# Fitting an antibody to the RelE toxin: trials across the interface

## The surface to be covered

The antibody covers a face of its target built mostly from helices, with strands and loops at the edges. Greasy side chains lie close to both acidic and basic ones, so a binder here needs oily contacts and well-placed charges together. The target is the addiction module toxin RelE from Gammaproteobacteria, and the sequence shown may be one domain of it. All structures and outcomes below are computed, not measured, so experiments could tell a different story.

Target, RelE: MQALVPIGTFEAKARKLLGADGFDNMLDHLARAPKSGRIIKGTGGLRKVRIARPGQGKSGGTRVIYYYHNEDKPILLLLIYAKADRENLTDAQRAQLKKHVDAIIDEFG

Starting antibody, heavy and light variable domains: VH: EVKLDETGGGLVQPGRPMKLSCVASGFDWEATFFNWVRQSPEKGLEWVAQIFKILDGVETYYSDSVKGRFTISRDDSKSSVYLQMNNLRVEDMGIYYCTGKYLRYEYWGQGTSVTVSS VL: DVVMTQTPLSLPVSLGDQASISCRSSQSVVKFFGTTALRWYLQKPGQSPKVLIYKASNRASGVPDRFSGSGSGTDFTLKISRVEAEDLGVYFCSQNLNGRTTFGGGTKLEIK

Folding the sequences together gives this model.
Amino acid sequence: MQALVPIGTFEAKARKLLGADGFDNMLDHLARAPKSGRIIKGTGGLRKVRIARPGQGKSGGTRVIYYYHNEDKPILLLLIYAKADRENLTDAQRAQLKKHVDAIIDEFG
Amino acid sequence: EVKLDETGGGLVQPGRPMKLSCVASGFDWEATFFNWVRQSPEKGLEWVAQIFKILDGVETYYSDSVKGRFTISRDDSKSSVYLQMNNLRVEDMGIYYCTGKYLRYEYWGQGTSVTVSS
Amino acid sequence: DVVMTQTPLSLPVSLGDQASISCRSSQSVVKFFGTTALRWYLQKPGQSPKVLIYKASNRASGVPDRFSGSGSGTDFTLKISRVEAEDLGVYFCSQNLNGRTTFGGGTKLEIK
């Protein structure tokens, strides 16, 4: 059965940004619609999805970066951040994330 | 040439701190998983701690035997990994290796000896 | 934690003999994505461990083809087809199912 696997400090950060209910809702959303995030070009298949924070307007939302391979494999949850805390990824950052995807799958997948 | 060079070991009394350093060269510094592994006659090889990055975020993991006492860290400008060991116990004694792993590649340093004795 | 059990603890051989070392894990070490998280190392006297085999059966770069790894699930074997003097030392297996590496207790390969 497909599972969601937080990597590193993802769960702690997500609980801080989203709260307990928001974290559970994010997990349910990704489990039901794993392809809802847009593929991040040049990263080897990472996806980014917008997740609203409870009690925040549109500008207070978060972004979740995750890896989805197919319905038979776990979804790897890599990063969560508030929109205000991070600019768009550069081409260099995308290339580095591609290396991270391969290494993360090797280590944790 | 891939190289890991550990320093900082020596003799320390129980309850005291010690800091180990590991200088890494020849790695893809951003994508490599770095670990400390220790070796003793009594317990053999034991994984101690891991540090890696996802973009600019630093992630760490610890074995239960050292959690709360040891801190793994990195200094990207010096290509260095550290292990701060607080409240050392006799059971922490051994040779401490720094390792670097990226996909199929895994390299070990030569180790630095930590002796915990009163 | 996943417990790794190696047998034998000591393996005396003559040069040119075949050697076989067993490693058993307390649970499957097959990762979610289907790879087997099993490595073999050789630690020669006075040296640090070096990787011989990764993913149970793949030789690391520079490792001679007289070394072979096999097995799946919980039962793994390292074979050396013709032991040479440079092969002497302690062999370890390890698992890394989810980033929490554990090691076997070691098998000392020595001249009888």

Antibody residues are numbered straight along each chain. In the starting model, heavy F33, F52, I54 and L55 cover greasy parts of the target, including its L79, L97, I104 and F108. Heavy D28 and D56 pair with the target's basic K99 and R86, while heavy K101 pairs with its acidic D106 and E107. The light chain adds K31, F32 and F33 around the target's G109. This design is the first incumbent, and each trial is compared with the incumbent of its moment.

## Heavy loops 3 and 1

Trial 1. Does L103I, in the third heavy loop, compromise binding relative to the incumbent?

Result: No, it is predicted to match it, and the incumbent stays. Heavy L103 rests against the target's D102 and D106, and I103 does the same. The two side chains are equally greasy and similar in size, which probably explains the tie.

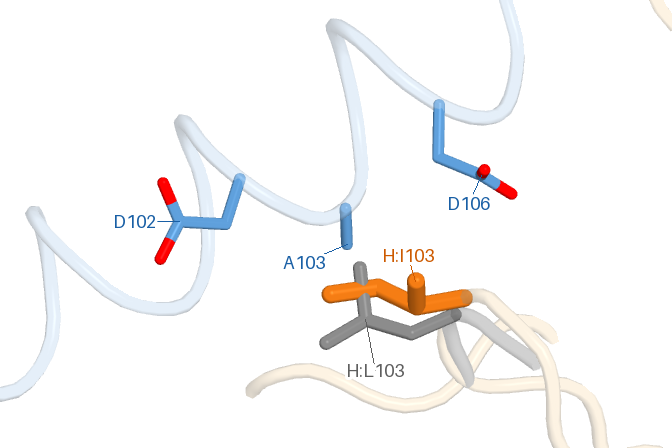
Close-up of heavy L103I with target residues D102, A103 and D106; the old side chain is gray, the new one orange and the target's residues blue. Dashes in these pictures mark polar contacts in a single prediction; some don't hold up in repeat predictions, and the text doesn't count them.

Trial 2. Is the F33W variant, changed in the first heavy loop, a stronger binder than the incumbent?

Result: No, it is predicted to be weaker, and the incumbent stays. F33 lies against the target's A103, I104, E107 and F108, and W33 still reaches all four. Nearby, however, heavy Q50 loses its hydrogen bond to the target's E107, and heavy F52 loses its contact with I7. The larger W side chain may disturb these neighbors.

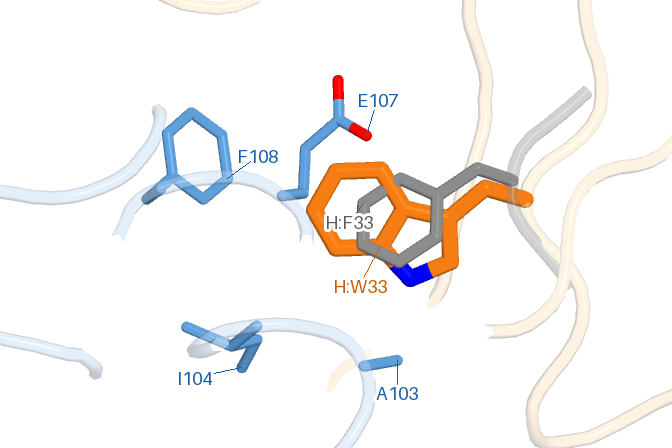
Close-up of heavy F33W with target residues A103, I104, E107 and F108.

Trial 3. In short, what is the expected effect on binding of three changes together: heavy A31F in the first loop, heavy L103T in the third, and light N98D in the third light loop?

Result: The set is expected to diminish binding, so the incumbent stays. F31 gains firm contact with the target's Q96, K99 and H100, where A31 made only light contact. T103 gives up D102 and D106 and touches A103 instead. Light position 98 makes only slight contact before and after. The smaller, more polar T103 may cost more than F31 gains, but the trial cannot separate the three changes.

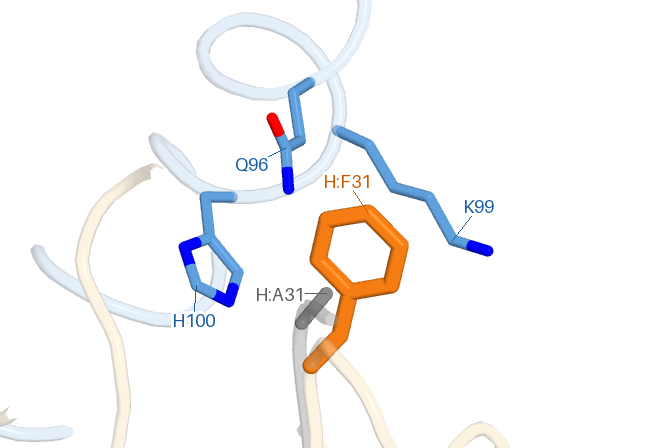
Close-up of heavy A31F with target residues Q96, K99 and H100.

## Heavy loop 2

Trial 4. Do F52Y and I54V, both in the second heavy loop, compromise binding relative to the incumbent?

Result: Yes, the pair is predicted to compromise it, and the incumbent stays. F52 touches the target's I7 and F108, but Y52 keeps only F108. I54 sits against L79 and I104, whereas V54 has just a faint contact with L97. The smaller V probably fills the greasy patch less well, though either change could carry the loss.

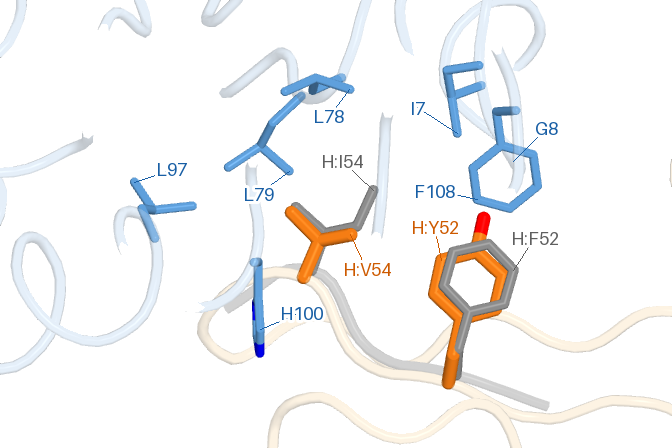
Close-up of heavy F52Y and I54V with target residues I7, G8, L78, L79, L97, H100 and F108.

Trial 5. Is the G57N variant, also changed in the second heavy loop, a stronger binder than the incumbent?

Result: Yes, it is predicted to be stronger, and it becomes the new incumbent. G57 has no side chain to offer and makes no steady contact with the target. N57 forms a hydrogen bond to the target's K13 and lies against L79. A polar side chain placed beside a lysine is a likely source of the gain, and here the change stands alone.

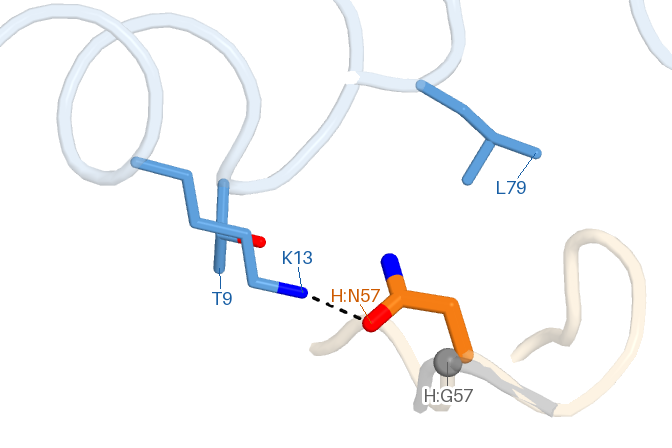
Close-up of heavy G57N with target residues T9, K13 and L79.

Trial 6. What is the expected effect on binding of L55D and N57K in the second heavy loop, made together with Y102T in the third?

Result: The set is expected to diminish binding greatly, so the incumbent stays. In the incumbent, L55 covers the target's L79, Q93, Q96 and L97, N57 bonds to K13, and Y102 touches A103. For the variant, the model settles on no reliable placement, so there are no new contacts to compare. An acid in place of a greasy L, and a K facing the target's K13, both look unfavorable, but the blame cannot be divided.

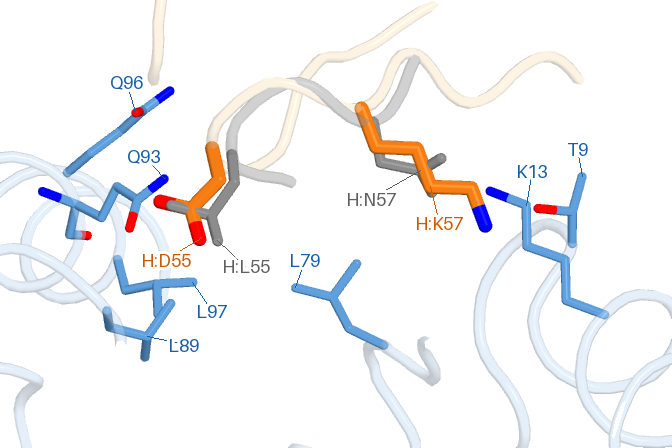
Heavy L55D and N57K laid onto the earlier design's pose, with target residues T9, K13, L79, L89, Q93, Q96 and L97.

Trial 7. Do L55H in the second heavy loop and L103K in the third compromise binding relative to the incumbent?

Result: Yes, they are predicted to compromise it severely, and the incumbent stays. H55 keeps the target's Q93 and L97 but exchanges L79 and Q96 for L89. K103 gains a salt bridge with D102, while heavy K101 loses its own with D106. The new charge pair therefore comes with the loss of an old one, and the more polar H55 may suit this greasy site poorly. The two effects are not separated.

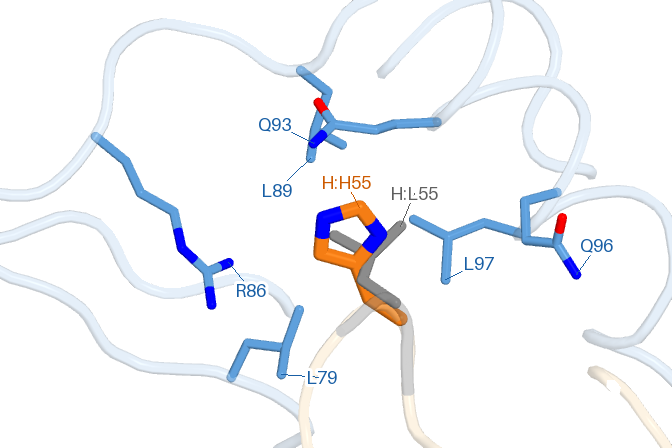
Close-up of heavy L55H with target residues L79, R86, L89, Q93, Q96 and L97.

## Heavy loop 1 and light loop 1

Trial 8. Is the variant with heavy A31E and F33Y in the first loop, plus K53Y in the second, a stronger binder than the incumbent?

Result: No, it is predicted to be much weaker, and the incumbent stays. E31 touches the target's K99 and H100 only lightly, despite having the opposite charge to K99. Y33 loses I104, and heavy K101 loses its salt bridge with D106. Y53 does gain a hydrogen bond to H100 through its backbone. The added polarity of Y33 may hurt beside I104, but the contacts do not fully explain so large a drop.

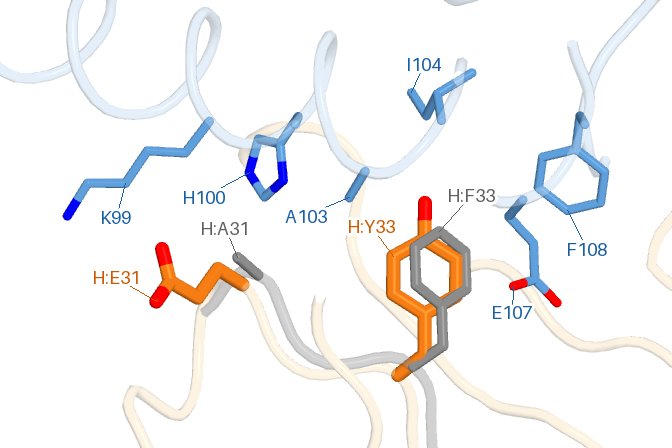
Close-up of heavy A31E and F33Y with target residues K99, H100, A103, I104, E107 and F108.

Trial 9. What is the expected effect on binding of F32L in the first light loop?

Result: It is expected to have no real effect, so the incumbent stays. Light F32 touches the target's V5 and P74, and its backbone bonds with that of G109. L32 loses V5 but keeps the rest. An aromatic ring does not seem essential here.

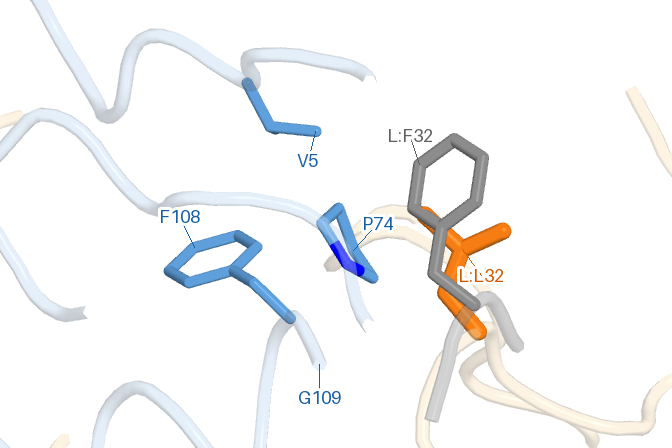
Close-up of light F32L with target residues V5, P74, F108 and G109.

Trial 10. Do heavy E30S in the first loop, heavy L103I in the third, and light K31R in the first light loop compromise binding relative to the incumbent?

Result: No, together they are predicted to improve it, and this becomes the new incumbent. Position 30 keeps its backbone hydrogen bond to the target's H100. I103 touches D102 and D106, and light R31 adds contact with the E107 side chain while still bonding to that residue's backbone. Heavy A31 and F52 also gain contacts, with H100 and I104. L103I alone made no difference earlier, so the gain probably needs the other changes, but none can be credited individually.

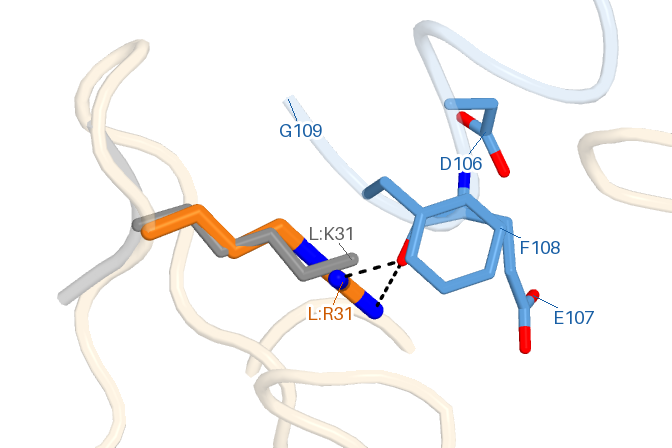
Close-up of light K31R with target residues D106, E107, F108 and G109.

Trial 11. Is the variant with W29F and A31P, both in the first heavy loop, a stronger binder than the incumbent?

Result: Yes, it is predicted to be stronger, and it becomes the new incumbent. Position 29 makes no steady contact with the target before or after. P31 touches K99 and H100, just as A31 does. The contacts do not explain the gain, and the two changes cannot be told apart.

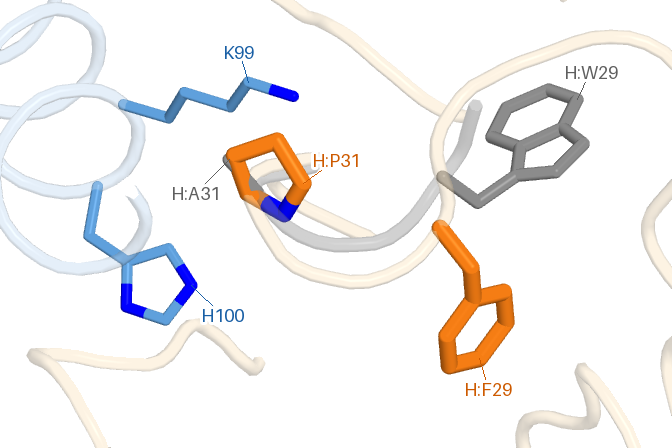
Close-up of heavy W29F and A31P with target residues K99 and H100.

## Heavy loop 2 and light loop 1

Trial 12. What is the expected effect on binding of I54T in the second heavy loop?

Result: It is expected to diminish binding greatly, so the incumbent stays. I54 covers the target's L78, L79 and I104, and T54 loses L78. Nearby, heavy L55 gives up Q93 and its backbone hydrogen bond to H100, and heavy S30 loses its bond to Q96. New contacts from heavy K53 and N57 do not make up for this. T is more polar than I, which probably suits this greasy patch badly.

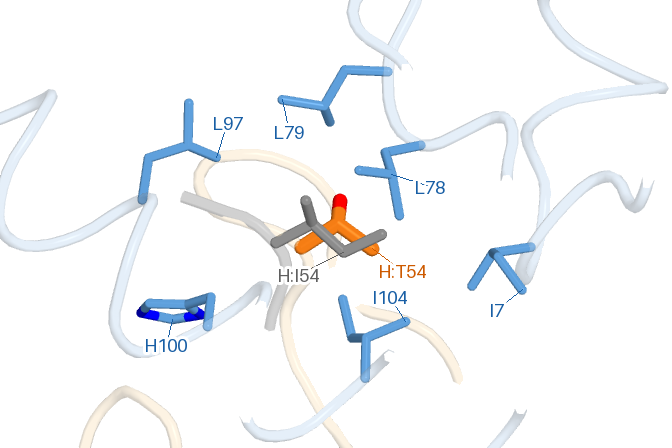
Close-up of heavy I54T with target residues I7, L78, L79, L97, H100 and I104.

Trial 13. Do heavy I54E and light R31K compromise binding relative to the incumbent?

Result: Yes, they are predicted to compromise it severely, and the incumbent stays. E54 also loses the target's L78, while heavy F52 loses I7 and L55 loses Q93. Light K31 keeps its bonds to the backbone of D106 and E107 but not its contact with the E107 side chain. A charged group among greasy residues is the likelier problem, given what T54 does alone, though R31K may contribute.

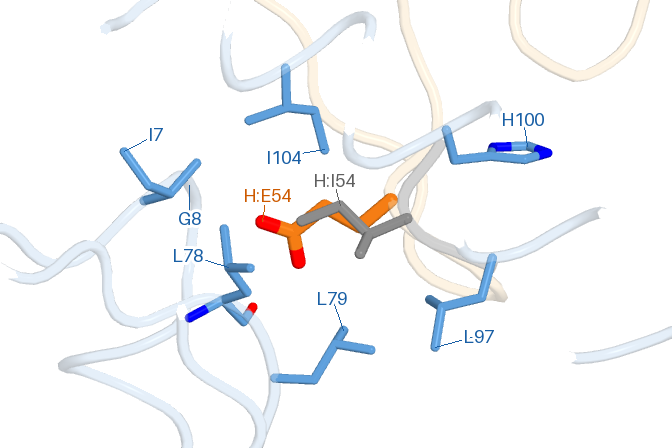
Close-up of heavy I54E with target residues I7, G8, L78, L79, L97, H100 and I104.

Trial 14. Is the F32Q variant, changed in the first light loop, a stronger binder than the incumbent?

Result: No, it is predicted to be equivalent, and the incumbent stays. Q32 keeps the target's P74 but loses V5 and the backbone bonding with G109. Light R31 also loses its bond to the backbone of D106. Despite these losses the prediction holds steady, as it does with L32, so this side chain probably contributes little.

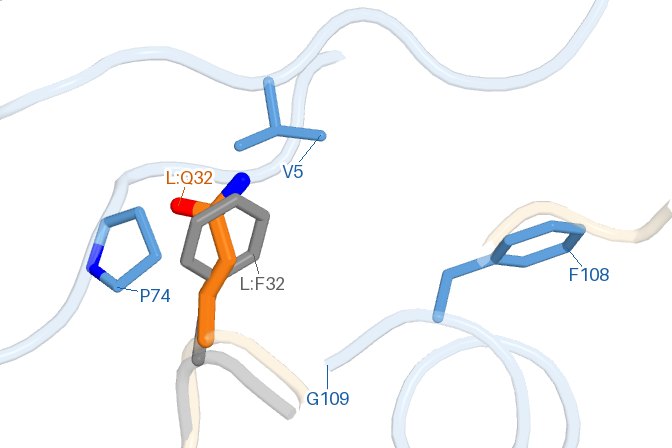
Close-up of light F32Q with target residues V5, P74, F108 and G109.

Trial 15. What is the expected effect on binding of S30R in the first heavy loop, made together with Q50N and L55S in the second?

Result: The set is expected to diminish binding greatly, so the incumbent stays. S30 bonds to the target's Q96 and H100, L55 covers Q93, Q96 and L97, and Q50 makes only faint contact. The model finds no dependable placement for the variant. Replacing greasy L55 with small, polar S is a plausible cause, but the three changes are not separated.

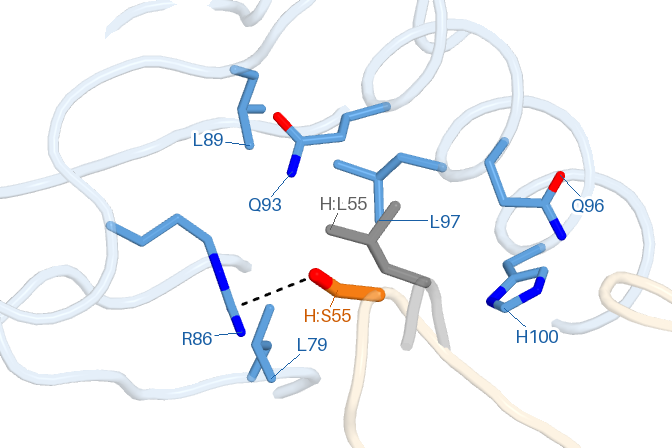
Close-up of heavy L55S with target residues L79, R86, L89, Q93, Q96, L97 and H100.

## The complete interface

The best design is the incumbent from trial 11. It carries heavy W29F, E30S, A31P, G57N and L103I, plus light K31R, and is predicted to bind far better than the start.

Final antibody, heavy and light variable domains: VH: EVKLDETGGGLVQPGRPMKLSCVASGFDFSPTFFNWVRQSPEKGLEWVAQIFKILDNVETYYSDSVKGRFTISRDDSKSSVYLQMNNLRVEDMGIYYCTGKYIRYEYWGQGTSVTVSS VL: DVVMTQTPLSLPVSLGDQASISCRSSQSVVRFFGTTALRWYLQKPGQSPKVLIYKASNRASGVPDRFSGSGSGTDFTLKISRVEAEDLGVYFCSQNLNGRTTFGGGTKLEIK

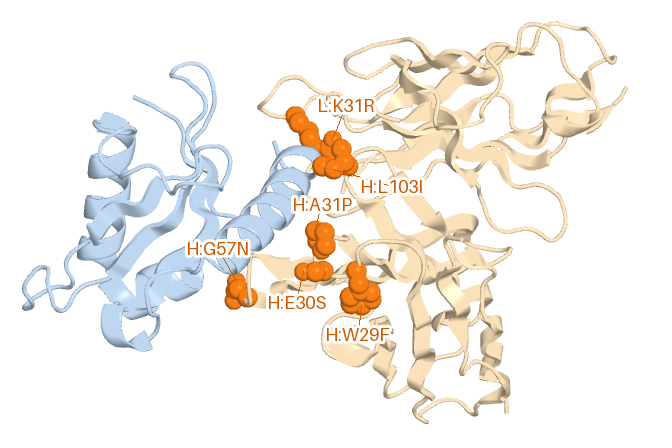
The whole final complex, with the target pale blue, the binder pale orange, and the side chains that differ from the start shown as orange spheres.

## What this target wants from a binder

The predictions favor a greasy center in the second heavy loop. Position 54 wants I, facing the target's L78, L79 and I104: T alone is costly, and V and E appear only in losing sets. Position 55 seems to want L, since D, H and S all come with large losses, though never alone. Heavy position 33 favors F: W alone is worse, and Y appears in a losing set.

Around that center, polar contacts matter. N at heavy position 57 is the clearest single gain, reaching the target's K13, while K there belongs to a failing set. S at heavy 30 and R at light 31 arrive with a gain they share. P at heavy 31 also comes with a shared gain, whereas F and E there sit in losing sets.

Opposite charges are worth keeping: heavy D28 with the target's K99, heavy D56 with R86, and heavy K101 with D106 and E107. None of these three was changed, so their value is inferred from the contacts. Heavy 103 accepts L or I equally when changed alone, while T and K appear only in losing sets. Light 32 is tolerant, with F, L and Q predicted to be equivalent.

The main things to avoid are polar or charged side chains in the greasy center, and new charges that come at the expense of existing pairs.